Q: The target is a DUF4286 family protein from Sphingobacterium: MYLYNISILVESPVHDTFLHWLQSEWLPSIRHDVKFLKMLDTPHEGHTYCVQLVVNSENDIRIFRDDHLVALQQYIGTHYGEKVFLFDSTMEYLSGQ

The starting minibinder is: SADSEYNHAMWQGRQMLAYARRQLEKLEENGDAKDKRLREFIIPMVDTALFRLRNLPGLTPEQEEERRRLREELEEVKRKLEQ

In silico complex, binder last:
């Protein structure tokens, strides 16, 4: 079982416009249960949000990327180049907690 | 697919490069003590991107060259952050 995280780093001047689009268009279009979170402490100027999902396989992450992340990447590249940045990570759940 | 995994890893490395360059741009404009904290935050992120790029198996010669160029740019931005 895996946690897939997408961190979205947004500069302050574009924050309100980008967040409105994200919450009204991209997030509702996702065909998976996701958590949407705001990071409270960052060392950089701007805002950081996370989109997180739990999946059973790494292949489900590849499907999510193809279905949803590419669209976000393309929208950012077109409208917000060098003002919004995406970073992702994959974590595996460990037994013995 | 293999191409999908390669494309994603390269995209992720390019995001890190663009972010690090943007932050260096701001540091050069402002310069001061805050710069050390931000640099120490970014340098490990660049190292992580470099590590992820090294773990891509089964690349074509064109993909190997593209990865090599991106690694060189990431190493250059890291050197600038370390100054």
């Amino acid at each position: 079982m895996y946690l897939y995280n997408i961190s979205i780093l947004v500069e302050s001047p574009v924050h309100d416009t980008f967040l409105h689009w994200l919450q009204s268009e991209w997030l509702p279009s996702i065909r998976h249960d996701v958590k949407f979170l705001k990071m409270l402490d960052t060392p950089h100027e701007g805002h950081t949000y996370c989109v997180q999902l739990v999946v059973n396989s790494e292949n489900d992450i590849r499907i999510f990327r193809d279905d949803h992340l590419v669209a976000l990447q393309q929208y950012i590249g077109t409208h917000y180049g060098e003002k919004v940045f995406l970073f992702d990570s994959t974590m595996e759940y460990l037994s013995g907690q | 697919s293999a191409d999908s995994e390669y494309n994603h890893a390269m995209w992720q490395g390019r995001q890190m490069l663009a972010y690090a360059r943007r932050q260096l741009e701001k540091l050069e404009e402002n310069g001061d003590a805050k710069d050390k904290r931000l640099r120490e935050f970014i340098i490990p992120m660049v190292d992580t991107a470099l590590f992820r790029l090294r773990n891509l198996p089964g690349l074509t010669p064109e993909q190997e060259e593209e990865r090599r160029r991106l690694r060189e740019e990431l190493e250059e931005v890291k050197r600038k952050l370390e100054q």

Where do they meet?

A: Two binder helices lie across target strands bearing the hydrophobic L9, F85, L86 and F87. Around these sit the target's charged E11, R65 and D88 and its P43–H44 loop. Every structure and binding effect described here is computed, not measured.

Q: The first step mutates the binder from Q to W at position 15 and M to K at 45. What happens?

A: Predicted affinity is lower, so the start remains the working design. In helix 1, W15 trades a hydrogen bond to the target's L86 backbone for contact with I76, F85 and L86. In helix 2, K45 brings a charge against target F87. Either mutation could be costly.

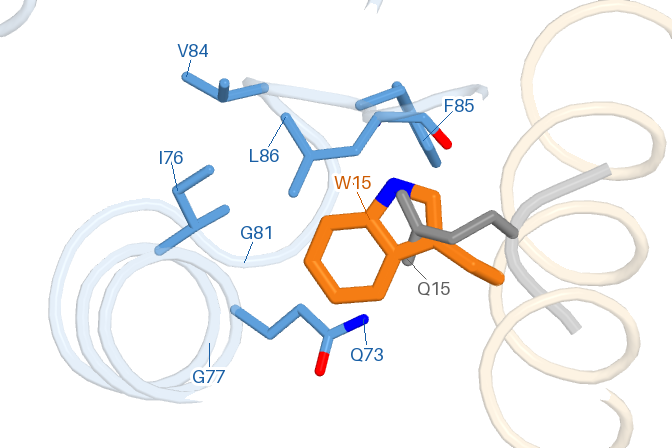
Q to W at position 15 near target I76, F85 and L86, with the old side chain gray, the new one orange and target residues blue. Dashes in these pictures mark polar contacts in a single prediction; some don't hold up in repeat predictions, and the text doesn't count them.

Q: What about M to A at position 16 and F to Y at 41?

A: This is predicted to bind better and becomes the working design. A16 largely withdraws from target F87, while Y41 keeps target P43 and adds H44. Binder R37 also gains a salt bridge to target D41. Tyrosine may suit this partly polar loop, though neither mutation is tested alone.

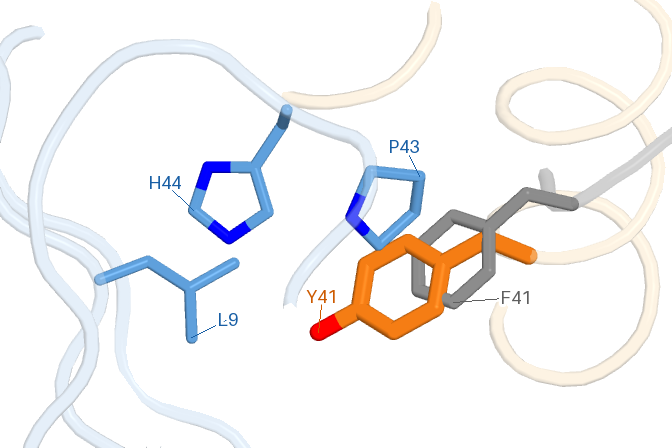
F to Y at position 41, beside target L9, P43 and H44.

Q: And H to N at position 8, A to G at 16 and Y to Q at 19?

A: The predicted loss is large. The binder cannot be placed reliably, so its new contacts are unknown. Previously, H8 hydrogen-bonded to target D88 and Y19 covered target L9, F85 and F87. Removing those rings may undermine the interface, and glycine may loosen the helix.

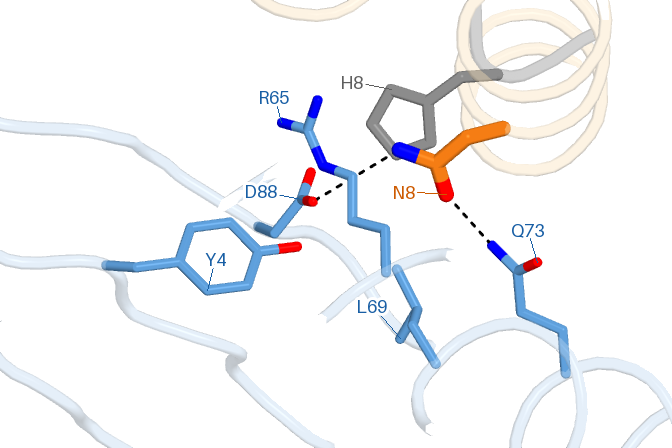
H to N at position 8, with target R65, Q73 and D88.

Q: How do Q to Y at position 15 and R to Y at 22 fare?

A: The modelled interaction gets much weaker. Y15 rests against target F85, but Y22 gives up arginine's salt bridge to target E11 and hydrogen bond to the E82 backbone. Binder K26 loses its bridge too, suggesting that E11 needs a positive partner.

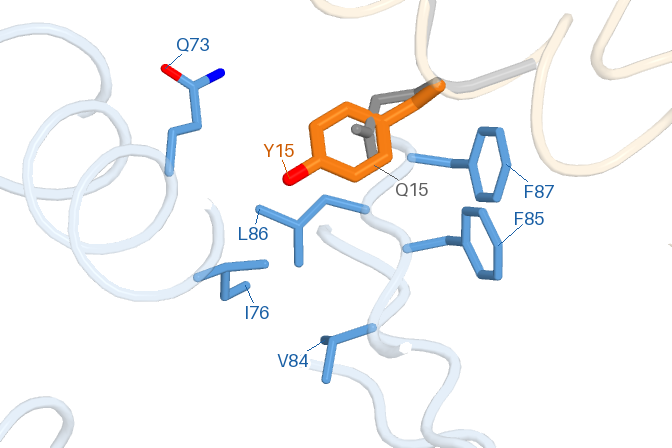
Q to Y at position 15, near target V84 through F87.

Q: What follows from H to Q at position 8 and A to Y at 16?

A: The predicted effect is negative. Q8 hydrogen-bonds to target Q73 instead of D88 and leaves R65. Y16 reaches target F87, but binder R37 loses its salt bridge. The new contacts apparently fail to compensate.

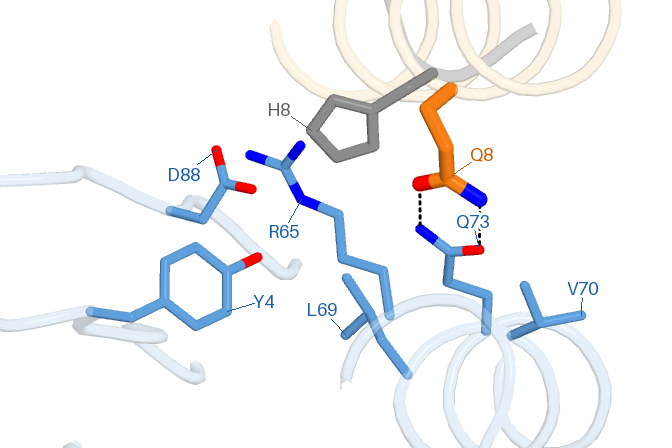
H to Q at position 8, among target R65, Q73 and D88.

Q: Suppose Y goes to F at position 19, K to Y at 26 and Y to Q at 41?

A: Predicted affinity is essentially unchanged, and the working design stays. F19 retains the hydrophobic contacts, Y26 forfeits the bridge to target E11, and Q41 hydrogen-bonds to target H44. Gains and losses may cancel.

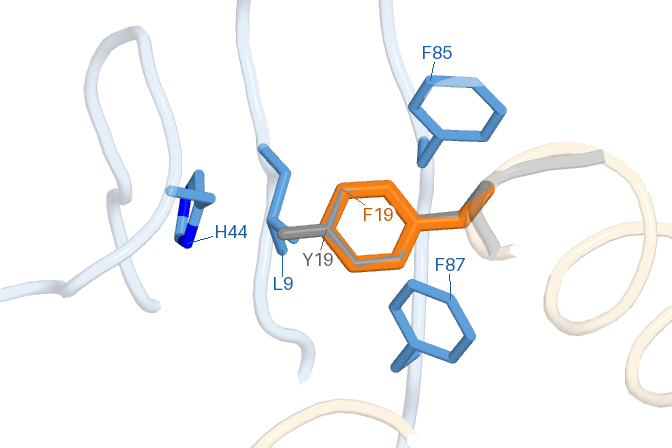
Y to F at position 19, with target L9, H44, F85 and F87.

Q: What of Q to S at position 15 and K to R at 26?

A: The pair is predicted to bind worse. S15 hydrogen-bonds to the target's L86 backbone, where glutamine only brushed the strand, and R26 bridges to target E45 as well as E11. These contacts do not explain the loss.

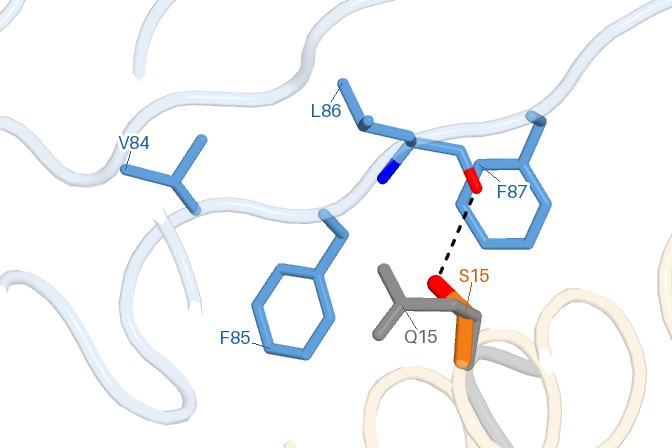
Q to S at position 15, beside target F85, L86 and F87.

Q: And Q to T at position 12, A to R at 16 and R to Y at 22?

A: Predicted affinity is far lower. T12, like glutamine, makes little contact, while R16 bonds to the target's D88 backbone but puts a charge beside F87. Y22 hydrogen-bonds to target E11, which loses its salt bridges from binder positions 22 and 26. A neutral bond may be a poor substitute.

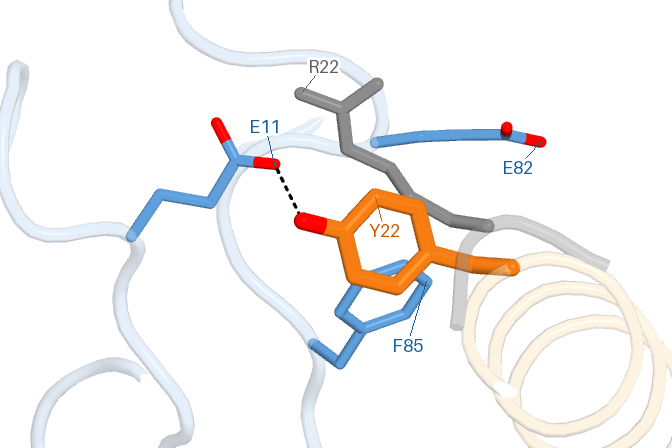
R to Y at position 22, with target E11, E82 and F85.

Q: What if R to Y at position 22 comes with L to V at 38?

A: That gives a predicted loss. Y22 contacts target E11 and F85, yet the E11 salt bridges vanish again. The shorter V38 only grazes target H44, and binder R37 loses its bridge to target D41. Lost charge pairing is a plausible common thread, although Y22 never appears alone.

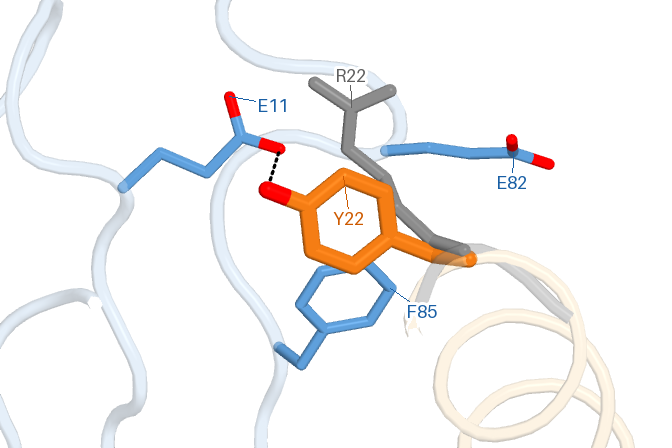
R to Y at position 22, shown near target E11, E82 and F85.

Q: How about R to K at position 22 and P to T at 57?

A: The modelled interaction gets stronger, and both mutations enter the working design. Lysine preserves arginine's links to target E11, F85 and the E82 backbone. Binder position 57, in a loop, has no lasting target contact either way. The contacts leave the gain unexplained.

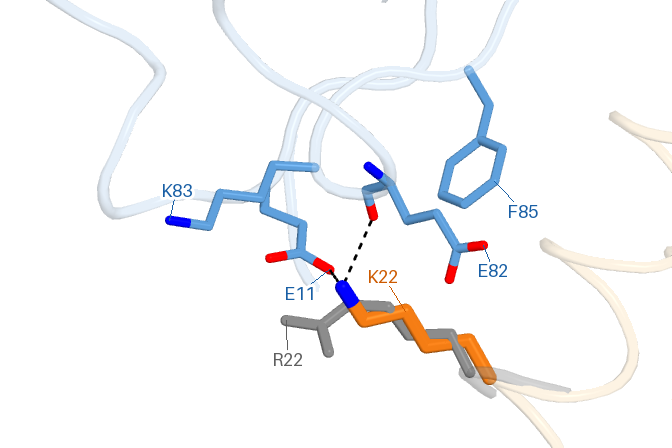
R to K at position 22, with target E11, E82, K83 and F85.

Q: What comes of Q to F at position 12, A to G at 18 and M to F at 45?

A: Predicted affinity is higher, so all three carry forward. F12 exchanges a hydrogen bond to the target's L86 backbone for contact with F87, which binder F45 also meets, as methionine did. G18 stays marginal, and binder Y19 gains a hydrogen bond to target H44. Aromatic rings around F87 may bury it better, but the credit belongs to the whole step.

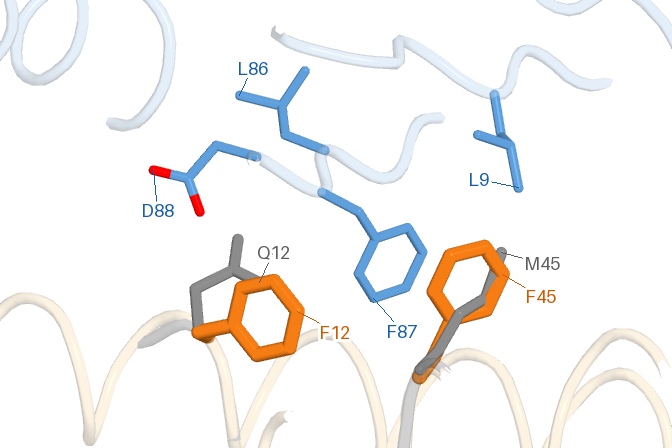
Q to F at position 12 and M to F at 45, around target L9, L86, F87 and D88.

Q: And K to R at position 22 with F to T at 45?

A: This design is predicted to bind worse. R22 keeps the bridge to target E11 but loses the E82 backbone bond. T45 touches target F85 and F87, though a small polar side chain probably shields them poorly. Binder Y19 also parts from target H44.

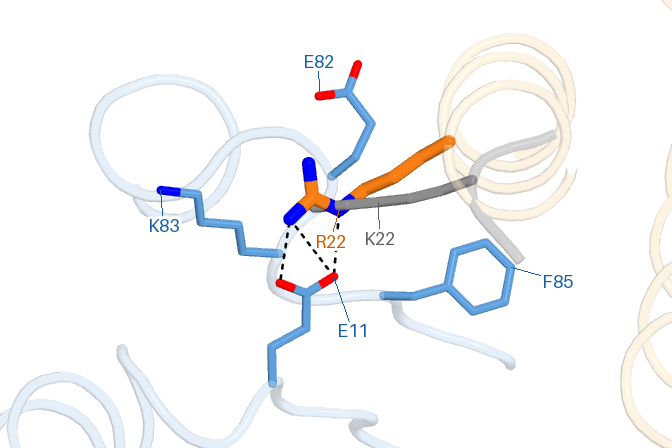
K to R at position 22, beside target E11, E82 and F85.

Q: What about F to G at position 12, K to Q at 34 and L to A at 38?

A: The modelled interaction weakens. None of the new residues holds a target contact. Since K34 only skimmed target E45, the likelier costs are taking F12 off target F87 and L38 off target P43.

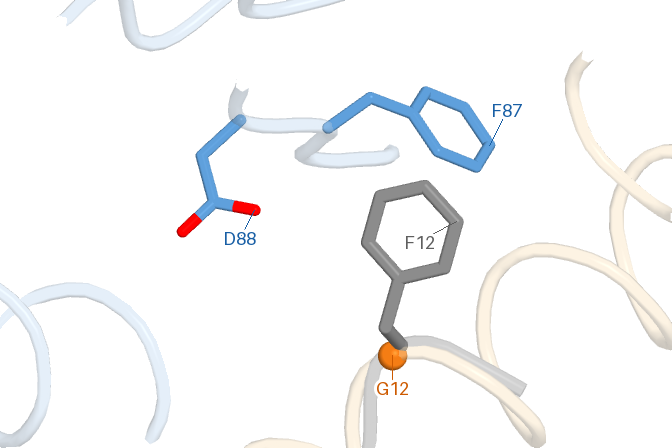
F to G at position 12, near target F87 and D88.

Q: How do F to W at position 12, A to K at 16 and G to A at 18 turn out?

A: The predicted effect is strongly negative. W12 extends beyond target F87 to L69, L86 and D88, and binder K16 and A18 make closer contact than their predecessors, but binder Y19 loses target H44. Crowding, or lysine's charge against F87, may outweigh the added contact.

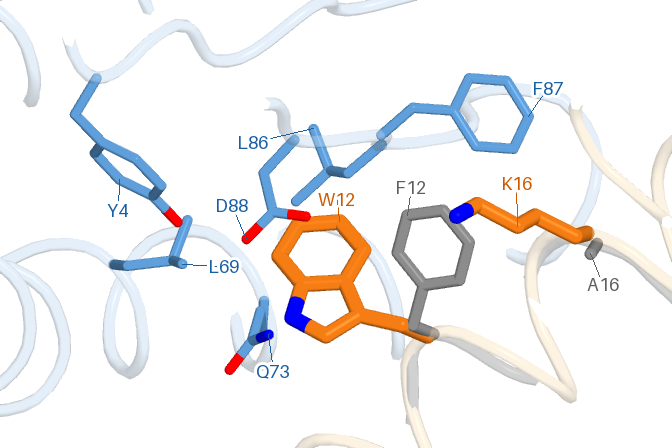
F to W at position 12 and A to K at 16, with target L69, L86, F87 and D88.

Q: And K to R at position 34, Y to L at 41 and R to I at 52?

A: A large predicted loss follows. I52 cannot make arginine's salt bridge and backbone hydrogen bond with target D88. L41 keeps target P43 but leaves L9, and binder R37 lets go of target D41 and P43. With R34 making no stable contact, helix 2 seems to lose much of its grip.

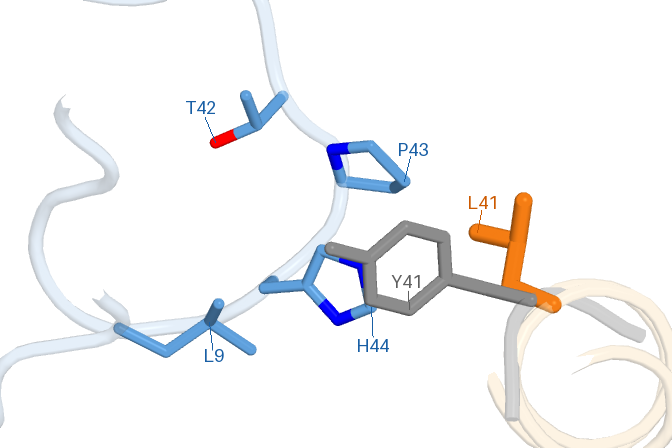
Y to L at position 41, among target L9, T42, P43 and H44.

Q: What happens with F to M at position 12, Y to L at 19 and K to R at 22?

A: Predicted affinity is lower. M12 still meets target F87, and L19 still covers target L9, F85 and F87. However, L19 loses target H44, and R22 loses target E82. The missing hydrogen bonds may matter even with the hydrophobic patch covered.

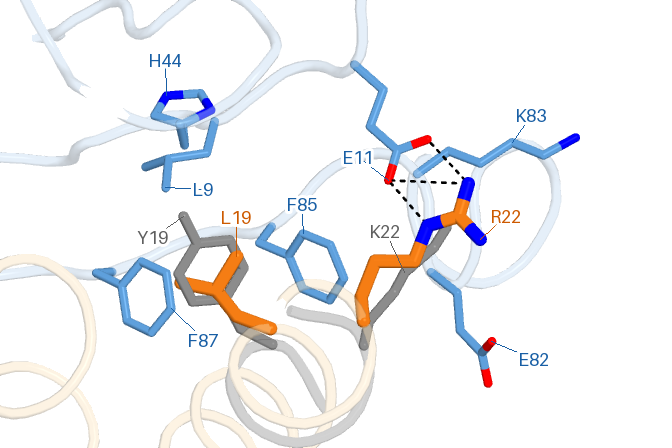
Y to L at position 19 and K to R at 22, with target L9, E11, H44, E82 and F85.

Q: Which design is best overall?

A: The one carrying F12, A16, G18, K22, Y41, F45 and T57, which is predicted to bind far better than the start and has a confidently modelled interface: SADSEYNHAMWFGRQALGYARKQLEKLEENGDAKDKRLREYIIPFVDTALFRLRNLTGLTPEQEEERRRLREELEEVKRKLEQ

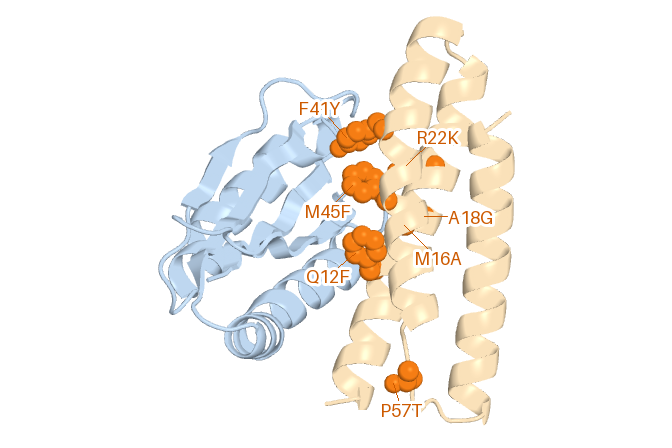
The final complex, with the target pale blue, the binder pale orange and side chains that differ from the start as orange spheres.

Q: So what does this target want from a binder?

A: The predictions favor an aromatic center: binder F12 and F45 against target F87, Y19 across target L9, H44, F85 and F87, and Y41 on target L9 and P43. Binder W11 adds contact with target Q73 and L86, and binder L38 with target P43.

At the rim, they favor positive side chains facing acidic ones: binder K22 and K26 at target E11, R37 at target D41, and R52 at target D88, where binder H8 also hydrogen-bonds.

They disfavor tyrosine at binder position 22, bulky or charged replacements for A16, shrinking F12, L38 or F45, and giving up the bonds to target D88. Because every step combines mutations, these preferences at single positions remain inferences.